# Side-chain changes in a minibinder against an Activator of Hsp90 ATPase homologue

Our target is the Activator of Hsp90 ATPase homologue 1/2-like C-terminal domain-containing protein from Actinomycetes.

Target sequence, possibly a single domain: MSERLIERETLIAAPVDRVWSLVTEPGFWVADPASASGTVAVEGESTVAKNPEHGSFPVRVEKVQPQTYVAYRWASAFPGEELSENNSTLVEFTLTAEGDKTRLRVVESGFAALAGSEDLRAKAHSDNAGGWPQVLDAVKTRVEASSV

Starting 70-residue minibinder: FGSGGSPADQRAFYAFIRALRRLPRASPEEREEILREARERIEEFRRKGNPDARVMEANYRYYLAELERQ

Structure prediction before any mutation:
Amino acid sequence: MSERLIERETLIAAPVDRVWSLVTEPGFWVADPASASGTVAVEGESTVAKNPEHGSFPVRVEKVQPQTYVAYRWASAFPGEELSENNSTLVEFTLTAEGDKTRLRVVESGFAALAGSEDLRAKAHSDNAGGWPQVLDAVKTRVEASSV
Amino acid sequence: FGSGGSPADQRAFYAFIRALRRLPRASPEEREEILREARERIEEFRRKGNPDARVMEANYRYYLAELERQ
């Protein structure tokens, strides 16, 4: 009841390695995809993902299993702060090959640990629940458009 | 991210949250300014019909309660 998860997935008409190359850029879901830095996720490394309209979001790479799983921690409701135990959530991407397609699944968790009122925690969850479908659609569109 | 509000409203919301988190370490004069600006921001969001006003009010009251426990 009190632990809220966001879970969304999409099926992408592209091989795993193509989807993987996009989702292993730390904070790719924050910045405009056209501003890709070429940075590849390395376990334990941190960066700041910048969105010109919403601010600077710290991101830390928590786990990398090549071409199958990558996890990030980020401060979705607290841009401009350093990551801590009470301002961040966990974002997990799982890639599963389905023939010549890839199923990309995202799970975000840890909203119960965010500092502030329960209303703030609920808003953080609700906002991000609305955002992930758009992120997944953008990933799908971009990867499928660049297939050659 | 994922909010239905305008980018300017979302930035104001984040700034509101950050300002309230400074209350425990702020001087008495600073606390008064932070609280005044927070109340003004809450009323601004109410006037424009932004539903985040309710979240901001709840979080404002949360930090006031935290401050009184110190």

Every structure and binding verdict here is a prediction from a modelled interface, not a measurement.

## Leucine in place of Phe13

Once leucine replaces Phe13 in the binder's first helix, the predicted interaction stays about the same. Phenylalanine lies against target Leu120 and Lys123, whereas leucine reaches only Lys123, so the ring seems dispensable. The starting design remains our parent, the best design so far.

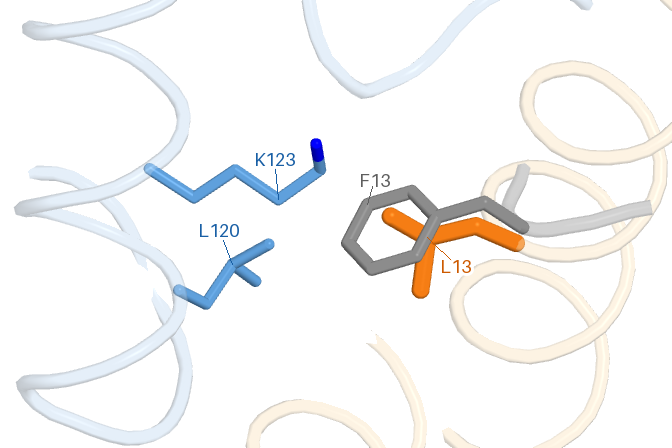
Leucine (orange) in place of Phe13 (gray), with target Leu120 and Lys123 (blue). Throughout, dashed lines are the polar contacts of just the one model drawn; some don't hold up in repeat predictions, and the text doesn't count them.

## Phenylalanine in place of Asn59

The variant with phenylalanine in place of Asn59 shows far poorer predicted binding. In the binder's third helix, asparagine touches target Leu120 and hydrogen-bonds to Ser117, both backbone and side chain. A phenyl ring cannot make those bonds, a plausible cause, but the variant has no reliable pose to inspect.

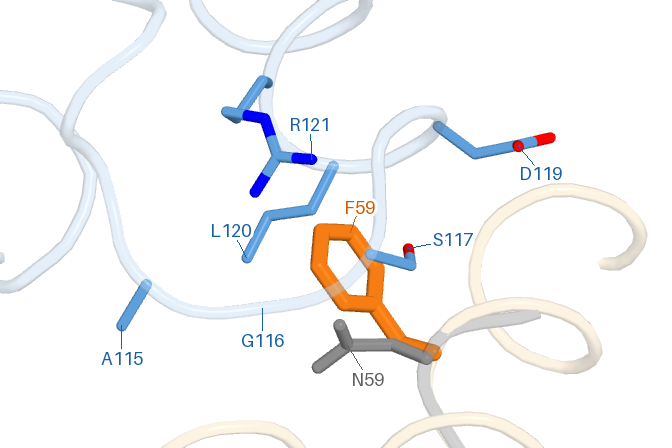
Phenylalanine in place of Asn59, laid onto the parent's pose, with target Ser117 and Leu120.

## Leucine in place of Glu44

Leucine in place of Glu44 in the binder: predicted to be on par with the parent. Neither side chain makes lasting contact with the target from this second-helix position, which may be why losing the charge matters little.

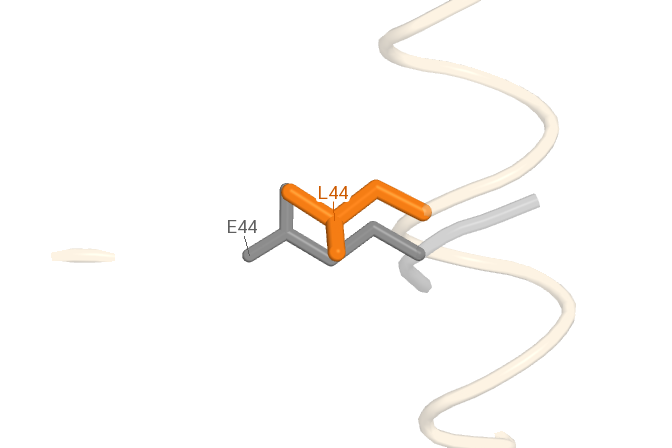
Leucine in place of Glu44, with no target residue near enough to draw.

## Tyrosine in place of Asn59

Predicted affinity with tyrosine in place of Asn59 stays about the same. The binder shifts, and tyrosine trades the bonds to target Ser117 for one to the Ala77 backbone, still touching Leu120. First-helix contacts rearrange too, with binder Arg11 gaining a salt bridge to target Glu53. Compare phenylalanine: the extra hydroxyl apparently offers an alternative anchor. We keep the parent.

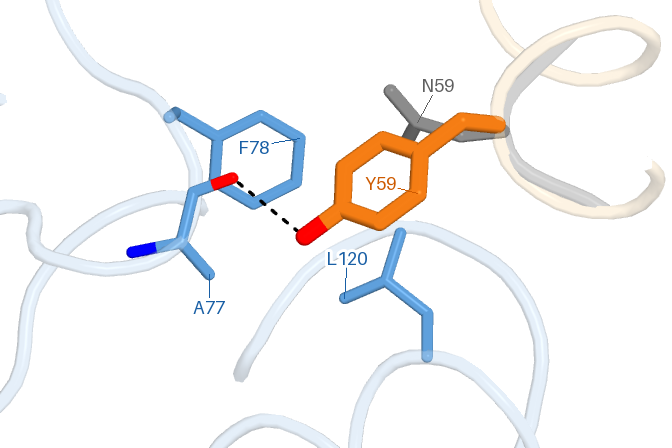
Tyrosine in place of Asn59, the parent laid onto the new pose, with target Ala77, Phe78 and Leu120.

## Aspartate in place of Ser3, asparagine in place of Gln10

Once aspartate replaces Ser3 and asparagine replaces Gln10, the modelled interaction is essentially unaltered. Position 3, in the binder's opening loop, only grazes the target either way. In the first helix, the shorter amide still reaches target His54. Binder Arg11 loses its hydrogen bond to the target's Glu53 backbone, at no evident net cost.

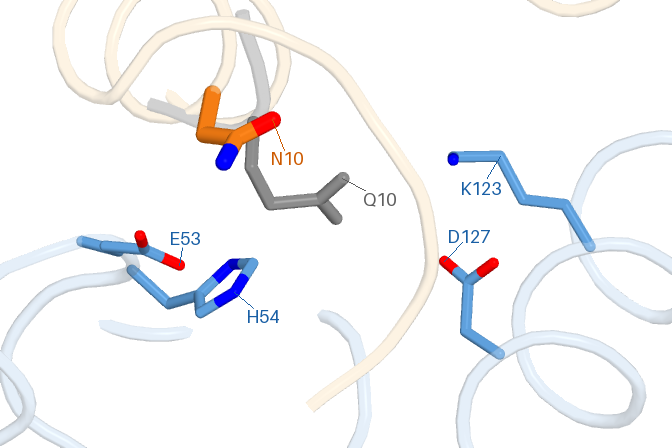
Asparagine in place of Gln10, with target Glu53 and His54.

## Asparagine in place of Gly5, lysine in place of Arg54

The variant with asparagine in place of Gly5 and lysine in place of Arg54 shows better predicted binding. Asparagine brushes target Lys123, where glycine had no lasting contact, while third-helix position 54 still just grazes target Asp119. Binder Gly2 gains a backbone-to-backbone hydrogen bond with target Asp127. Perhaps replacing a flexible glycine settles the loop, but we cannot credit either change alone. Both go forward in the new parent.

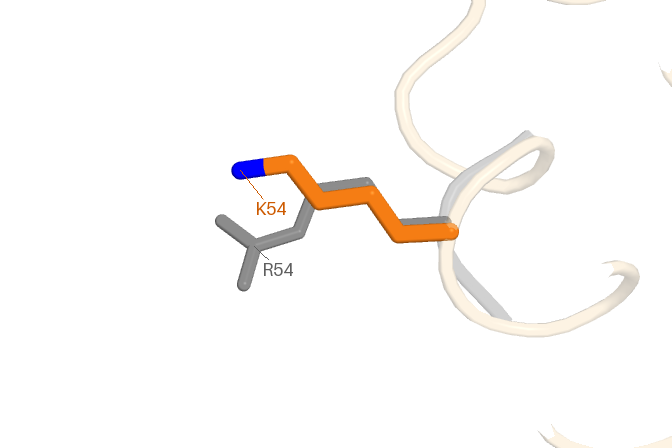
Lysine in place of Arg54, with no target residue near enough to draw.

## Tyrosine in place of Phe13, asparagine in place of Asp52

Tyrosine in place of Phe13 and asparagine in place of Asp52: predicted to bind more weakly than the parent. Both still touch target Lys123, but tyrosine misses Leu120, and the neutral asparagine in the third helix gives up a salt bridge to Lys123. Since leucine at binder position 13 lost the same Leu120 contact harmlessly, the missing charge is the likelier cause.

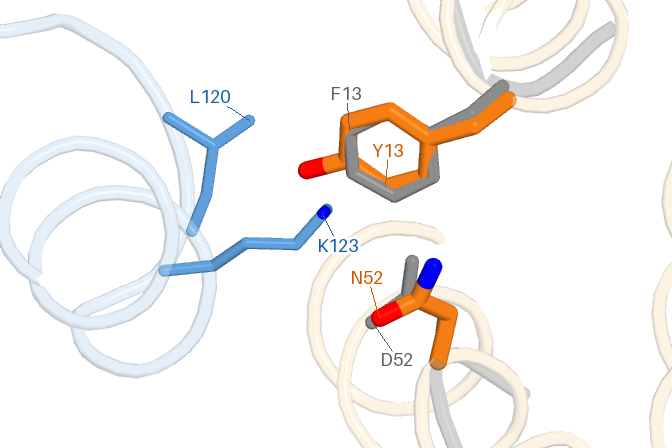
Tyrosine in place of Phe13 and asparagine in place of Asp52, with target Leu120 and Lys123.

## Histidine in place of Tyr14, glutamine in place of Asn59

Predicted affinity with histidine in place of Tyr14 and glutamine in place of Asn59 holds roughly level. Tyrosine spans target Phe57, Ala77 and Pro79 from the first helix, while the smaller histidine keeps only Pro79. Binder Gly2, Gln10 and Arg11 also lose contacts. Glutamine, however, bonds to both backbone and side chain of target Ser117, where this parent's asparagine holds only the backbone. The effects may cancel, and neither change is kept.

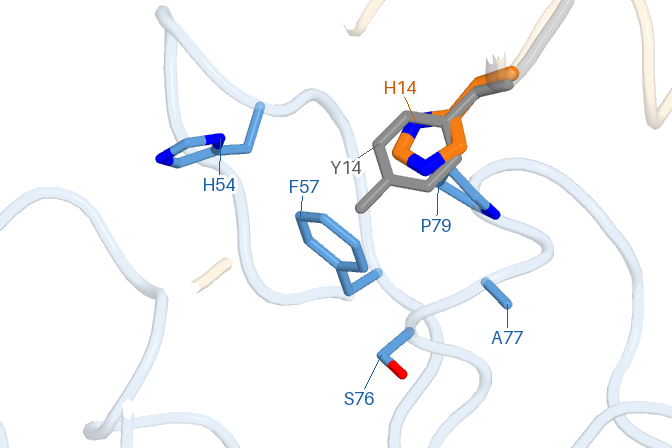
Histidine in place of Tyr14, with target Phe57, Ala77 and Pro79.

## Arginine in place of Gln10

Once arginine replaces Gln10, the computed interaction persists much as before. Arginine stays against target His54 and adds a hydrogen bond to it, while binder Arg11 loses its packing against target Glu53. Notice that an extra hydrogen bond need not improve a design.

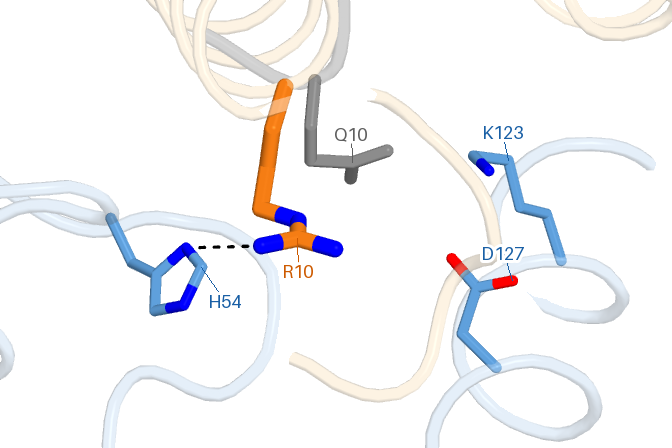
Arginine in place of Gln10, with target His54, Lys123 and Asp127.

## Tyrosine in place of Lys54, serine in place of Tyr62

The variant with tyrosine in place of Lys54 and serine in place of Tyr62 shows poorer predicted binding. Binder position 54 still only skims target Asp119. Farther along the third helix, Tyr62 rests on target Gly116 and Ser117, whereas serine scarcely reaches Ser117. Glycine leaves backbone exposed for a flat ring to cover, so losing that cover is the likelier explanation.

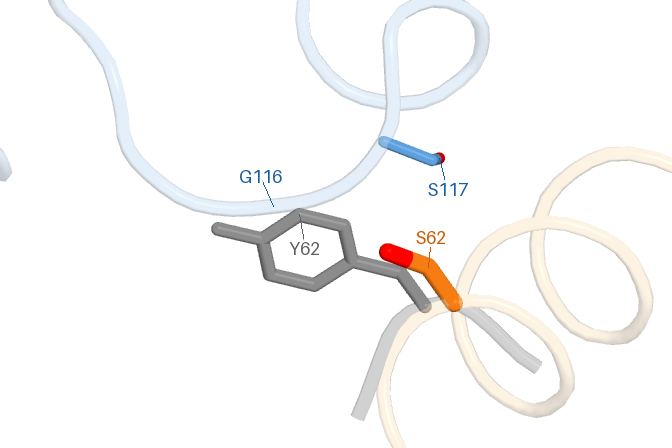
Serine in place of Tyr62, with target Gly116 and Ser117.

## Glutamate in place of Asn5, alanine in place of Tyr62

Glutamate in place of Asn5 and alanine in place of Tyr62: expected to be a far poorer binder than the parent. Glutamate forms a salt bridge with target Lys123 but sits near the like charge of Asp127. Alanine loses the target's Gly116 and Ser117 altogether. Among other rearrangements, binder Tyr14 leaves target Phe57 and Pro79 and bonds to Asp127. Repulsion and lost packing may both contribute.

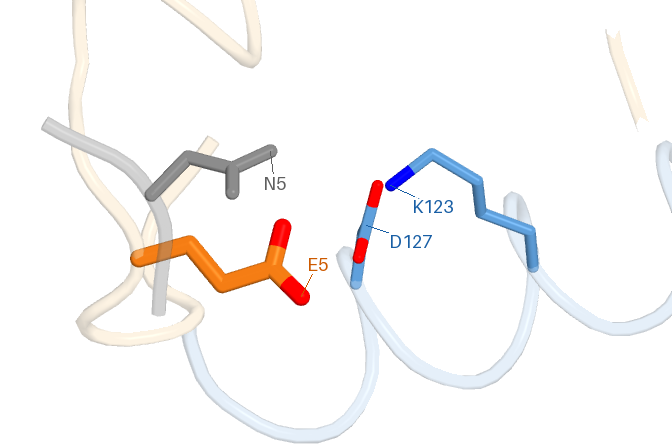
Glutamate in place of Asn5, with target Lys123 and Asp127.

## Lysine in place of Arg22

Predicted affinity with lysine in place of Arg22 is about unchanged. This first-helix position keeps its charge and has no persistent target contact either way. The bond from binder Gly2 to target Asp127 disappears, which cautions us against crediting it for the earlier gain.

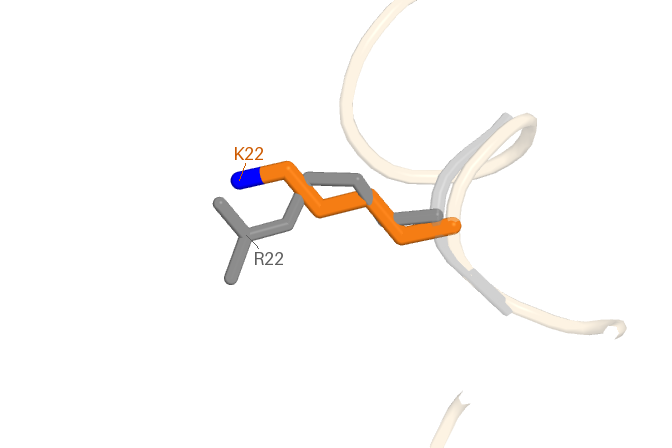
Lysine in place of Arg22, with no target residue near enough to draw.

## Arginine in place of Pro7, leucine in place of Tyr14

Once arginine replaces Pro7 and leucine replaces Tyr14, the predicted interaction weakens. Early in the first helix, arginine keeps contact with target Glu53 and adds a bond to the target's Pro52 backbone. Leucine retains target Pro79 but loses Phe57 and Ala77. The variant with histidine at binder position 14 had similar losses and held level, so contacts alone do not settle the cause.

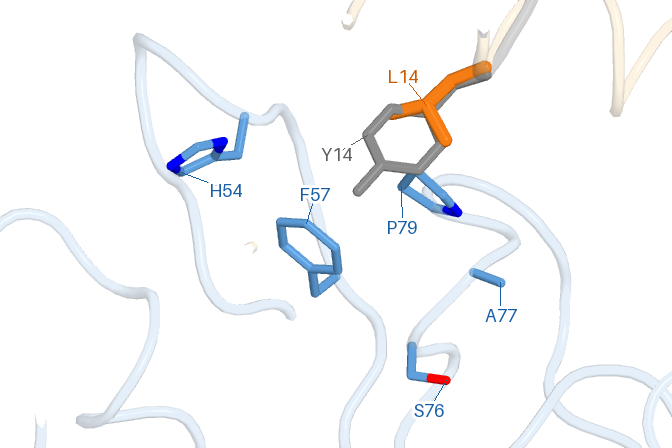
Leucine in place of Tyr14, with target Phe57, Ala77 and Pro79.

## Glutamate in place of Asn59

The variant with glutamate in place of Asn59 shows better predicted binding. Glutamate keeps the contact with target Leu120 and the bond to the Ser117 backbone, adding a bond to that serine's side chain and packing against Gly116. Binder Phe1 also picks up target Val30. The longer reach and a carboxylate, a strong hydrogen-bond acceptor, probably suit this target loop. This variant becomes the parent.

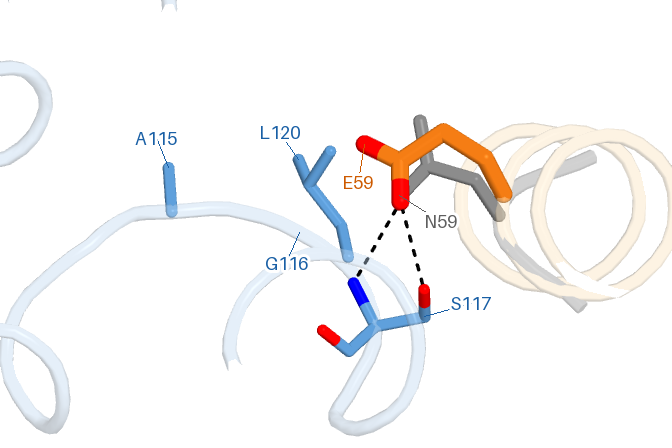
Glutamate in place of Asn59, with target Gly116, Ser117 and Leu120.

## Tyrosine in place of Asp52

Tyrosine in place of Asp52 in the binder: predicted to fall far below the parent. Tyrosine touches target Lys123 and hydrogen-bonds to Asp127, but the salt bridge is gone, and binder Phe13 loses Lys123 as well. Both variants that neutralize binder position 52 fare worse, suggesting that its negative charge matters.

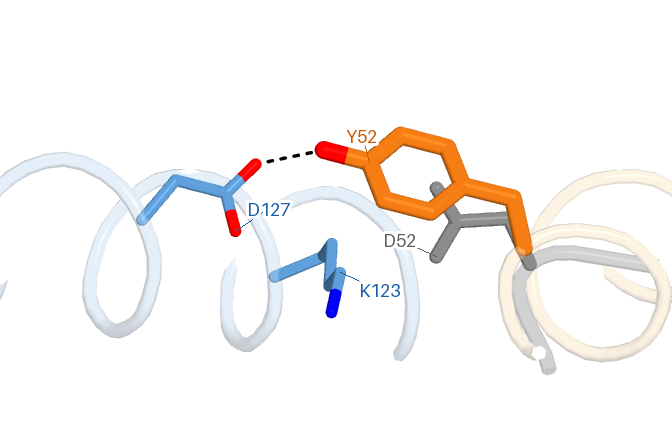
Tyrosine in place of Asp52, with target Lys123 and Asp127.

## Lysine in place of Gln10, isoleucine in place of Phe13

Predicted affinity with lysine in place of Gln10 and isoleucine in place of Phe13 drops sharply. Lysine keeps target His54 and gains a salt bridge to Glu53, but isoleucine holds neither Leu120 nor Lys123. Binder Phe1 also leaves target Trp29, Val30 and Trp74 and picks up Lys123. Isoleucine branches nearer the backbone than the tolerated leucine and may fit less well, though we cannot separate the two changes.

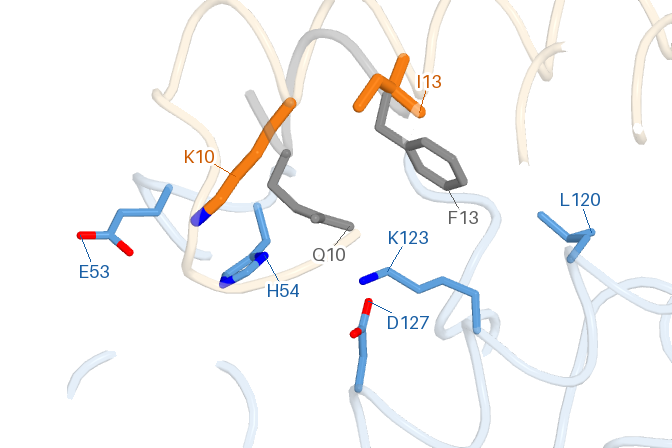
Lysine in place of Gln10 and isoleucine in place of Phe13, with target Glu53, His54, Leu120 and Lys123.

## Histidine in place of Arg11, glutamine in place of Arg21

Once histidine replaces Arg11 and glutamine replaces Arg21, both in the first helix, the modelled interaction weakens. Histidine loses the bond to the target's Glu53 backbone and only brushes that loop. Glutamine stays against target Phe78 but gives up a salt bridge to Glu81 and a hydrogen bond to Asn86. Arginine's reach and charge may matter at either site.

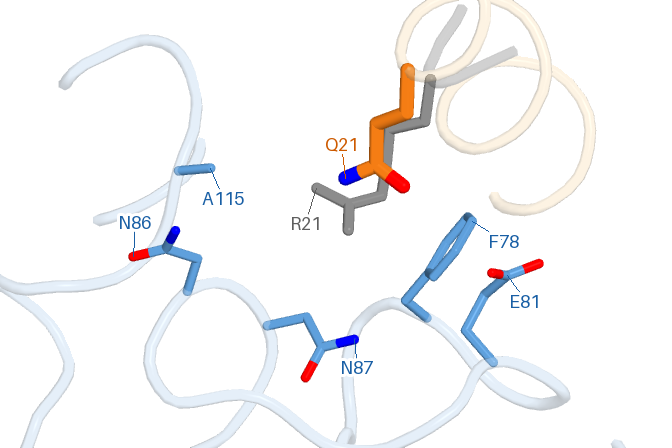
Glutamine in place of Arg21, with target Phe78, Glu81 and Asn86.

## Lysine in place of Glu59

The variant with lysine in place of Glu59 shows much poorer predicted binding. The contacts with target Gly116, Ser117 and Leu120 vanish, and the binder adopts a different pose. Lysine's charged amine cannot accept hydrogen bonds, so it presumably cannot take over the carboxylate's anchoring role.

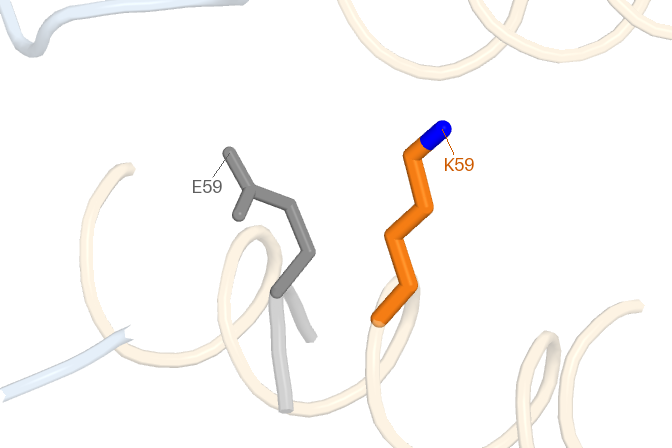
Lysine in place of Glu59, the parent laid onto the new pose, with no target residue near enough to draw.

## Valine in place of Glu59

Valine in place of Glu59 in the binder: predicted to bind far more weakly than the parent. Valine keeps target Leu120 but loses Gly116 and both bonds to Ser117, and binder Tyr62 slips off that serine too. Hydrophobic contact alone seems insufficient here, and we keep glutamate.

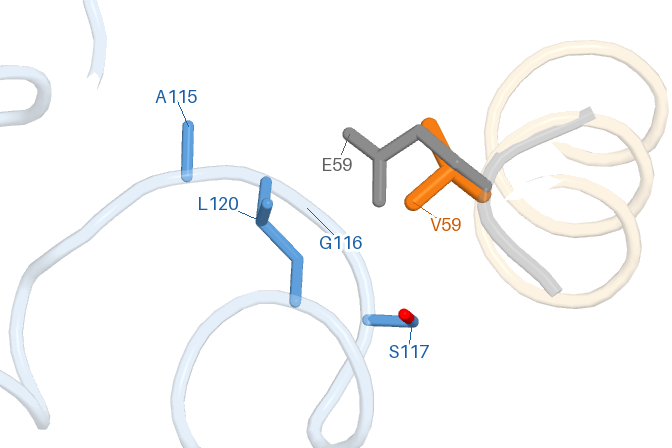
Valine in place of Glu59, with target Gly116, Ser117 and Leu120.

## What this target wants from a binder

Our best design carries asparagine in place of Gly5, lysine in place of Arg54 and glutamate in place of Asn59. It is predicted to bind far better than the start, with a confidently modelled interface.

Final sequence: FGSGNSPADQRAFYAFIRALRRLPRASPEEREEILREARERIEEFRRKGNPDAKVMEAEYRYYLAELERQ

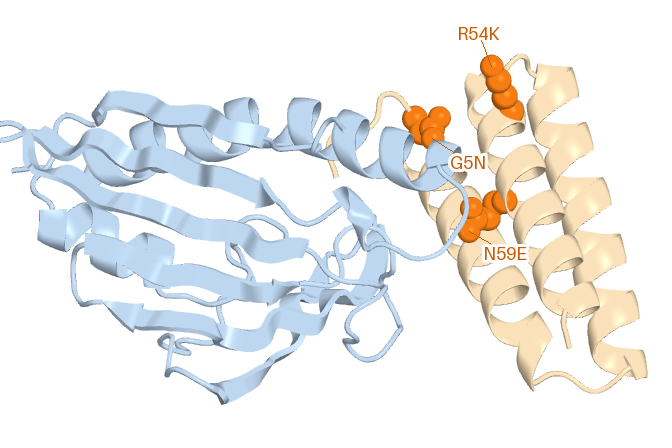
The final complex, with the target pale blue, the binder pale orange and the changed side chains Asn5, Lys54 and Glu59 as orange spheres.

On the binder's third helix, the predictions favor an oxygen-bearing side chain at position 59 that hydrogen-bonds to target backbone. Glutamate against target Ser117 does best, the amides and tyrosine appear workable, and phenylalanine, valine and lysine are ones to avoid. They also favor aspartate at 52, paired with target Lys123, and probably a ring at 62 over target Gly116 and Ser117, though that evidence comes from paired changes.

On the first helix, the favored design sets Tyr14 against target His54, Phe57, Ala77 and Pro79, with Arg11 and Arg21 reaching target Glu53 and Glu81, although no variant isolates these three. Binder position 13 accepts phenylalanine or leucine, while isoleucine is suspect, and position 10 tolerates glutamine, asparagine or arginine.

Other modelled contacts go untested. Binder Phe1 nestles among target Trp29, Val30, Trp74, Trp132 and Val135, binder Ile17 and Val55 meet target Leu120, and binder Arg18 bonds to the target's Pro79 backbone.

Overall, the predictions favor keeping binder Asn5 and Lys54 together, preserving the hydrophobic packing, and holding on to target Ser117 and Lys123 with acidic side chains at binder positions 59 and 52.